Student: The target is an Lrp/AsnC family transcriptional regulator from Alphaproteobacteria.

Target sequence: MPLLDGYDRKILTELQRSGRIAMSELAERVGLSASPCWRRVRRLEDAGVIRGYGARIAPEMVGLGLNVFVYVSLNLHQAEGFEAIIGERPEVIECYAITGNSDYLLHVMVPDMEAFDTFLRTELVHMPGVDRVNTTFALKAVKQATPLPLDRPSTSSKPPPKAAG

Starting minibinder: MRRRSRRRRRRRYVLHARILYRNRYGNLVYIELPFYFFVREDELDDVVRKRLRRLERLLSGMDGIREVEIYLEERD

A model of the two together, with the target as the first chain:
Amino acid sequence: MPLLDGYDRKILTELQRSGRIAMSELAERVGLSASPCWRRVRRLEDAGVIRGYGARIAPEMVGLGLNVFVYVSLNLHQAEGFEAIIGERPEVIECYAITGNSDYLLHVMVPDMEAFDTFLRTELVHMPGVDRVNTTFALKAVKQATPLPLDRPSTSSKPPPKAAG
Amino acid sequence: MRRRSRRRRRRRYVLHARILYRNRYGNLVYIELPFYFFVREDELDDVVRKRLRRLERLLSGMDGIREVEIYLEERD
């Protein structure tokens, strides 16, 4: 697991805000010259800390107006292939194996209730091992995917490493 | 000063729909659809009727239904 110093954290913070930022501007904002900044970005990419770059899209502006959170319980003896099938469904934008009374939590994003009803009826209730489906409809998005909070120290008691240079 | 009736205040209600469905593989699936309302008692019938009509449309598209239980719960 790579160690992140203060410059790394500043770089990640800026890139989460603007992935299209020019390298020279990024370097200036984090207090580095261009070459060290570029090497740090490359290292973060090579180490898998930066998984990629993408646009952040407002779902309501592209017709995806309904968020549904679905708790799914499986009969585990009959559940082979469930995760693979979930991975193929574009309507399911997140899926977590969870503790508690259910086995999985799905975040389903669709245009409206009719689309959700169709997904439920034609797909979800037929997936391998599905034994119980409990739906919860989001009424209002109070807070959605925000940049990861990188200004917190590590959970170890070690102080952050000094910046390179 | 007289207190207002609790029936005039907004209360939380949950319309529970529980459906036992036999899927195309012959397996039984329990589907739970809780719908939440925060309304006065005199508004309740209207919102529940609207939700029941949508639920009826969902159920009419499902040919494996074995049981349907629908009930209303007051959640203070």
């Amino acid at each position: 697991m790579p160690l992140l110093d203060g410059y790394d954290r500043k770089i990640l913070t800026e890139l989460q805000r603007s992935g299209r930022i020019a390298m020279s501007e990024l370097a200036e904002r984090v207090g580095l010259s261009a070459s060290p900044c570029w090497r740090r970005v490359r290292r973060l990419e090579d180490a898998g800390v930066i998984r990629g770059y993408g646009a952040r899209i407002a779902p309501e502006m592209v017709g995806l107006g309904l968020n549904v959170f679905v708790y799914v319980s499986l009969n585990l003896h009959q559940a082979e292939g469930f995760e693979a099938i979930i991975g193929e469904r574009p309507e399911v934008i997140e899926c977590y194996a969870i503790t508690g009374n259910s086995d999985y939590l799905l975040h389903v994003m669709v245009p409206d209730m009719e689309a959700f009803d169709t997904f439920l009826r034609t797909e979800l209730v037929h997936m391998p091992g599905v034994d119980r489906v409990n739906t919860t409809f989001a009424l209002k998005a109070v807070k959605q995917a925000t940049p990861l909070p990188l200004d917190r120290p590590s959970t170890s008691s070690k102080p952050p490493p000094k910046a390179a240079g | 000063m007289r207190r207002r009736s609790r029936r005039r205040r907004r209360r939380r209600y949950v319309l529970h729909a529980r459906i036992l469905y036999r899927n195309r593989y012959g397996n039984l699936v329990y589907i739970e659809l809780p719908f939440y309302f925060f309304v006065r008692e005199d508004e309740l019938d209207d919102v529940v009727r609207k939700r029941l009509r949508r639920l009826e449309r969902l159920l009419s598209g499902m040919d494996g239904i074995r049981e349907v239980e629908i009930y209303l719960e007051e959640r203070d």

Tutor: All structures and outcomes here are computed, not measured, so real binding may differ.

Student: What is the predicted effect of N27R on binding?

Tutor: Improvement. On the binder's second strand, N27 only brushes target Q78, whereas arginine hydrogen-bonds to the backbone of target M127. Its longer reach probably helps, and this candidate becomes the incumbent.

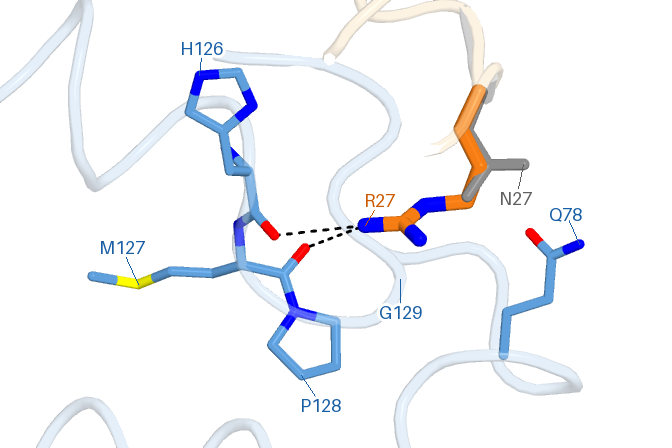
N27R near target Q78 and M127, with the old side chain gray, the new one orange and target residues blue. Throughout, dashed lines are the polar contacts of just the one model drawn; the text counts only contacts that most of the models share.

Student: Is Y30R predicted to bind more tightly than the incumbent?

Tutor: No, about as tightly. Either residue pairs its backbone with target D131 and V133 and rests against R132. Such strand pairing needs no particular side chain, which may explain the tolerance. Y30 stays.

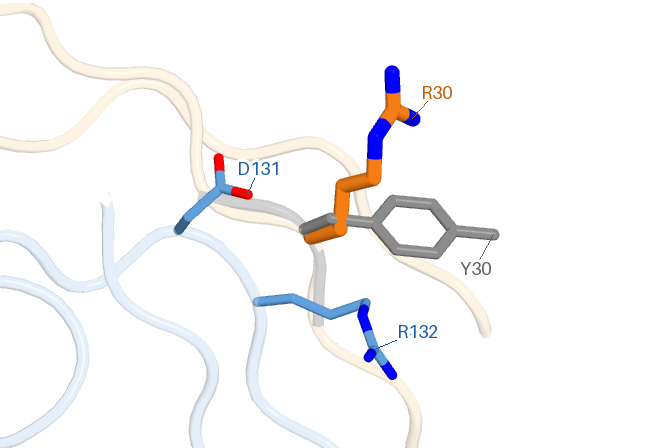
Y30R beside target D131 and R132.

Student: Do L28E and M62S together leave predicted binding better or worse?

Tutor: Worse. Binder position 28 hardly meets the target either way. M62, in a binder loop, lies against target R121, which the short serine scarcely reaches. That loss could matter, as could an acid near target D131. Neither substitution is kept.

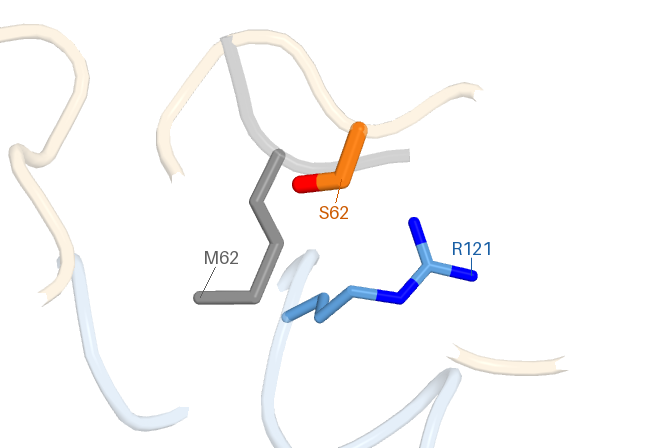
M62S beside target R121.

Student: What is the expected consequence of R27S?

Tutor: Decline. Serine loses the hydrogen bond to target M127 and only grazes Q78, as asparagine did. This supports the idea that reach matters, and R27 stays.

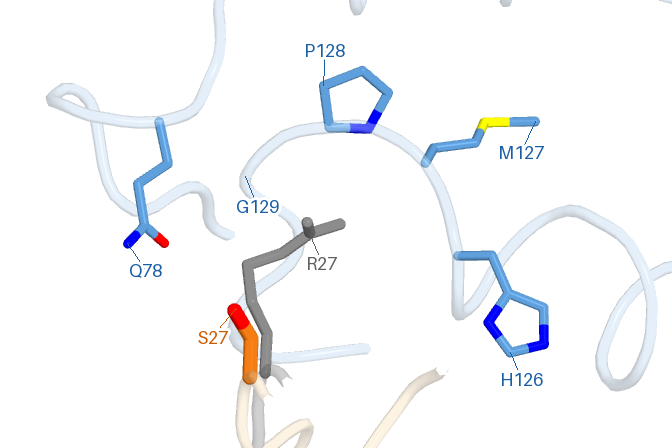
R27S near target Q78 and M127.

Student: Does L58F tighten modelled binding?

Tutor: No, it is about level. On the binder's second helix, L58 touches target D117, and phenylalanine extends that contact to L120 and R121. The ring fits without apparent benefit, so leucine remains.

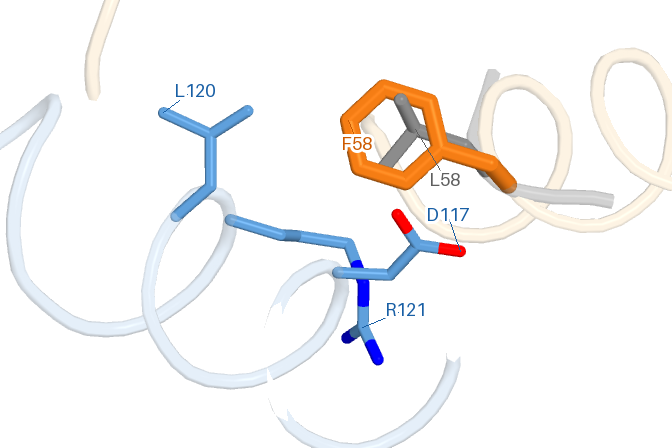
L58F against target D117, L120 and R121.

Student: Is predicted binding better or worse with P34N?

Tutor: Better. In the binder's second strand, proline simply rests on target T135. Asparagine pairs backbone to backbone with T135 and adds side-chain hydrogen bonds to N134 and the T135 backbone. Proline lacks a backbone NH, so replacing it plausibly extends the sheet shared by the two proteins. This is the new incumbent.

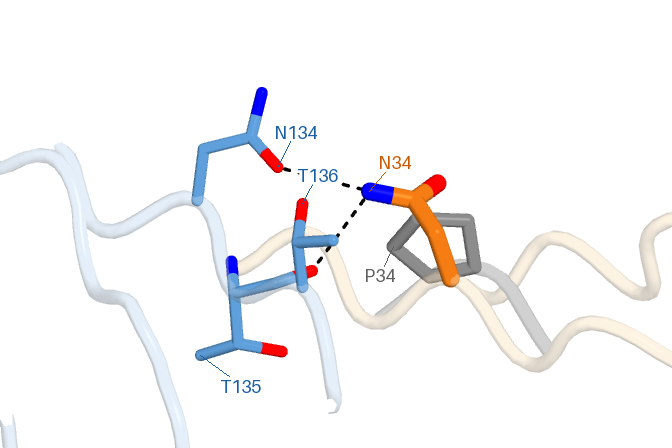
P34N alongside target N134 and T135.

Student: How does R54W change expected binding?

Tutor: Negligibly. R54, on the binder's second helix, lies against target M113 and E114. Tryptophan hydrogen-bonds to the M113 backbone and covers M113, F116 and D117. However, binder E32 loses a backbone bond to target T135, so gains and losses may cancel. The incumbent stands.

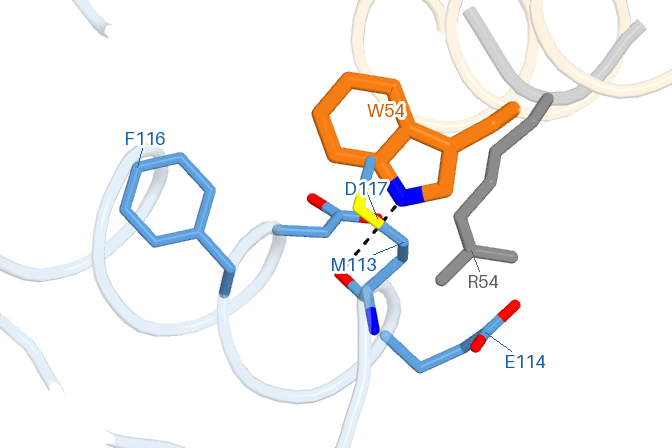
R54W among target M113, E114, F116 and D117.

Student: Are R27E and I31R together predicted to give tighter binding?

Tutor: No, far weaker. Glutamate loses the bond to target M127. Binder I31 sits against target V125, while arginine instead hydrogen-bonds to the backbones of V125 and V130. The whole binder shifts, with Y21 leaving target V125 and H126, and N23 losing its bond to V125. A charge may suit this nonpolar patch poorly, but the substitutions' effects cannot be separated. Both are dropped.

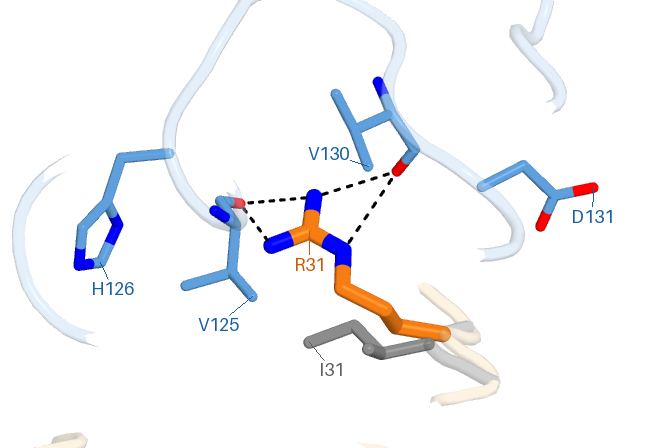
I31R near target V125 and V130, with the old binder laid onto the new pose.

Student: Do R54W and G61R together make modelled binding better or worse?

Tutor: Better. W54 settles on target M113, F116 and D117 as before. On the same binder helix, G61 barely reaches target R121, whereas arginine forms salt bridges with E114 and D117 and lies against R121 despite their like charges. Since R54W alone changes little, G61R seems to make the difference, perhaps with help from tryptophan. Both enter the incumbent.

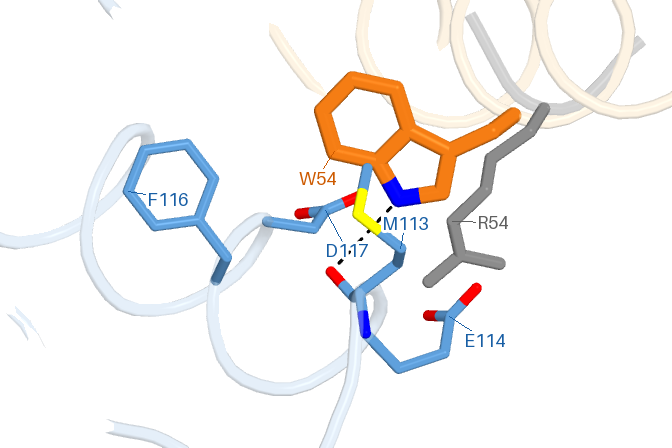
R54W against target M113, F116 and D117, with E114 nearby.

Student: What is the predicted consequence of N23L with R27T?

Tutor: A large decline. N23, on the binder's first strand, hydrogen-bonds to the backbone of target V125 and touches H126. Leucine's side chain cannot make that bond, and binder Y21 and R24 also let go of H126. Threonine has no stable contact, though R27 itself only skims the target in this incumbent. That points toward N23L without isolating it. Neither is kept.

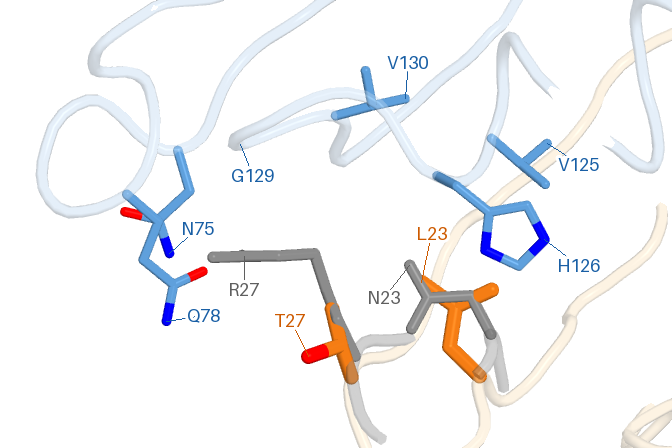
N23L and R27T near target Q78, V125, H126 and V130.

Student: Should V29I with R61H bind more tightly in the model?

Tutor: No, less tightly. On the binder's second strand, V29 touches target V125 and V130, while isoleucine trades V125 for D131. Histidine, shorter than arginine and mostly uncharged, still meets target R121 but loses the salt bridges to E114 and D117. Either change could be responsible, and the incumbent stands.

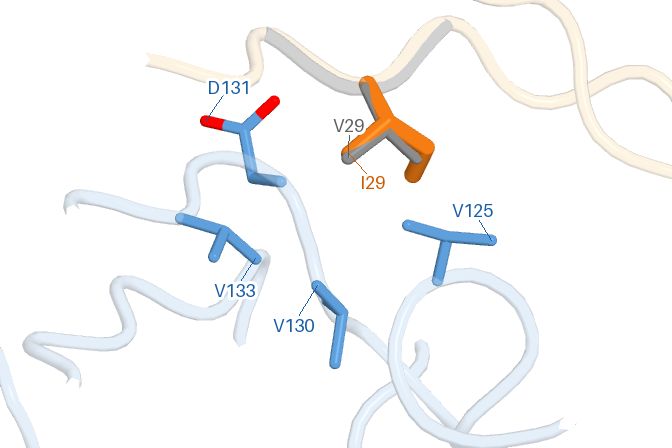
V29I among target V125, V130 and D131.

Student: Do N23Y and Y36T leave expected binding better or worse?

Tutor: Worse. Tyrosine at 23 still touches target H126 but loses the bond to V125, and binder R24 and Y25 come away from H126. On the second strand, Y36T exchanges contact with target T136 for L139. Both replacements of N23 accompany a loosened grip on H126, suggesting that asparagine positions the adjoining binder loop, although neither comes alone. N23 and Y36 stay.

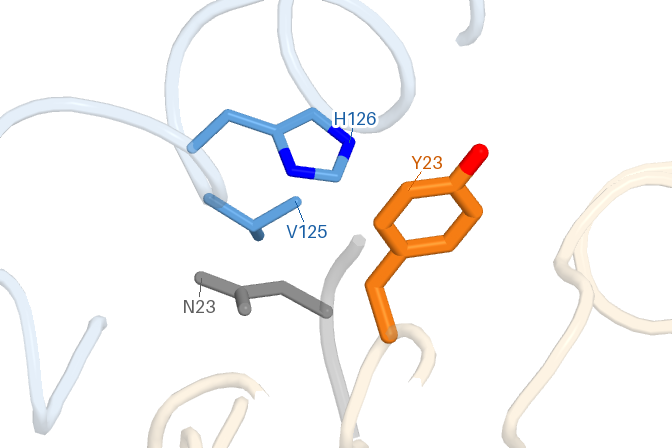
N23Y beside target V125 and H126.

Student: What change in binding is predicted for R18K?

Tutor: None. Neither residue, on the binder's first strand, keeps contact with the target, and the positive charge is preserved. Binder E32 loses its salt bridge to target R132 without evident cost. R18 remains.

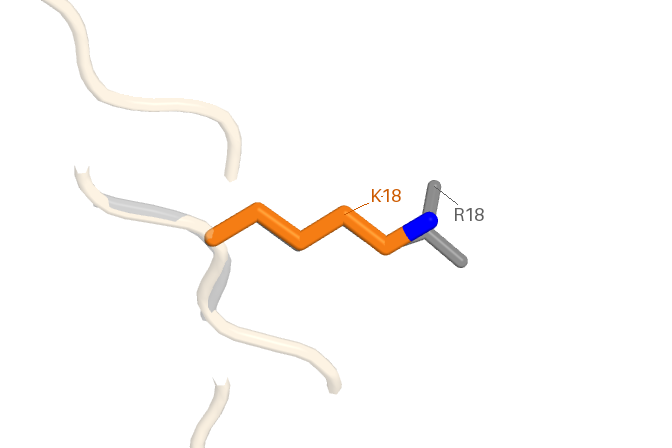
R18K, with no target residue close enough to draw.

Student: Is E32Q expected to bind more tightly?

Tutor: No, about equally. Glutamine gives up the salt bridge to target R132 and the hydrogen bond to N134, but keeps the backbone pairing with V133 and T135. That pairing appears to matter more than the charge. E32 stays.

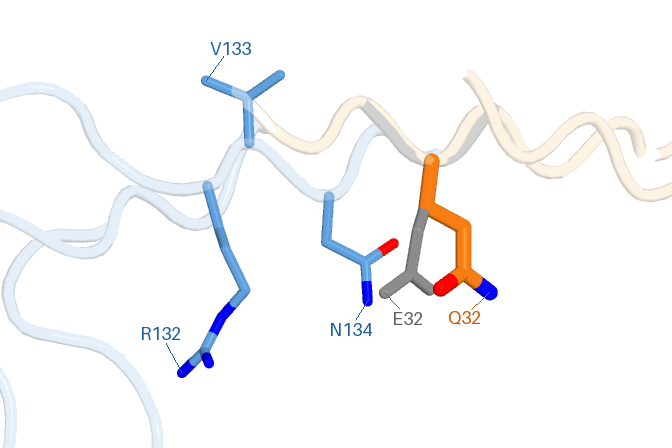
E32Q alongside target R132, V133 and N134.

Student: On the present incumbent, does Y30R make predicted binding better or worse?

Tutor: Neither; it looks about equal. Backbone pairing with target D131 and V133 again survives, as does contact with R132. Y30 is retained.

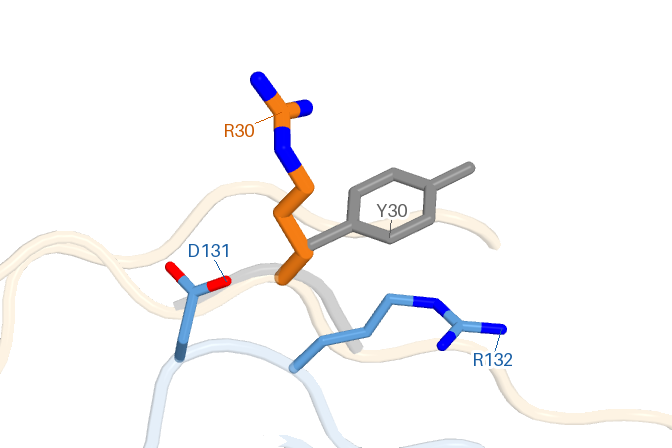
Y30R next to target D131 and R132.

Student: What binding consequence is expected from F37M?

Tutor: Essentially none. This position lies farther along the binder's second strand, and neither side chain holds any contact with the target. The incumbent is unchanged.

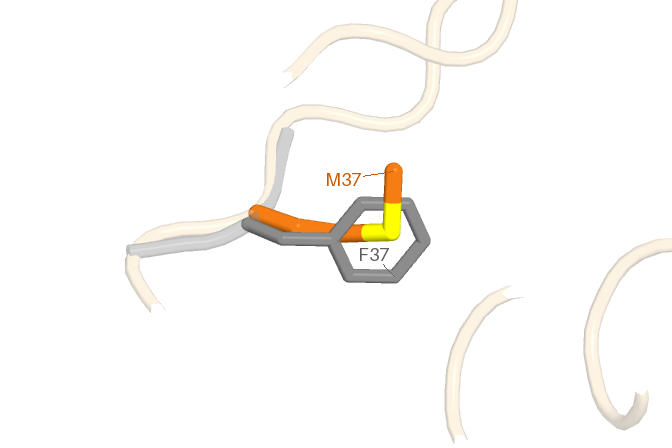
F37M, with no target residue within drawing distance.

Student: Which design comes out best overall?

Tutor: The one carrying N27R, P34N, R54W and G61R. It is predicted to bind far better than the starting design, with a confidently modelled interface.

Its sequence is: MRRRSRRRRRRRYVLHARILYRNRYGRLVYIELNFYFFVREDELDDVVRKRLRWLERLLSRMDGIREVEIYLEERD

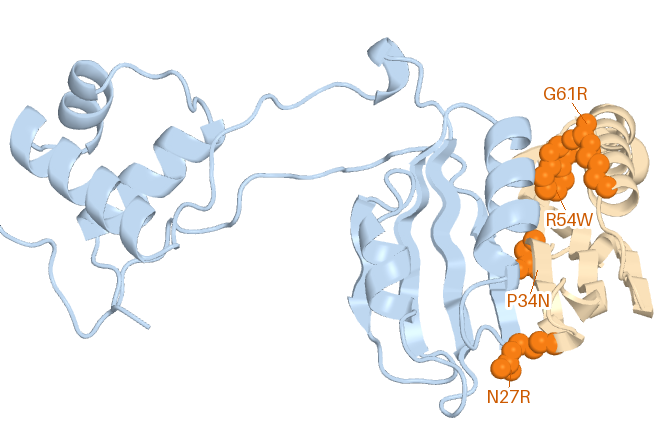
The whole final complex, with the target pale blue, the binder pale orange and side chains that differ from the start as orange spheres.

Student: So what does this target want from a binder?

Tutor: The predictions favor a strand that pairs with target D131, V133 and T135 through binder positions 30, 32 and 34. Positions 30 and 32 tolerate the side-chain changes tried, while 34 prefers asparagine to proline.

Around target V125 and H126, they favor nonpolar V29 and I31, aromatic Y21 and Y25, and a small hydrogen-bonding N23. Arginine does best at 27, although its bond to target M127 does not persist in the best design.

Against the target helix, they favor a long, positive side chain at binder position 61 for the acidic E114 and D117, accompanied by W54 over M113 and F116 and by nonpolar residues at 58 and 62. Extra bulk alone at 54 or 58 brings no predicted gain.

They argue against proline in the pairing strand and serine at 27. More tentatively, since these substitutions come in pairs, avoid replacing N23, putting a charge at 31, or shortening the side chains at 61 and 62.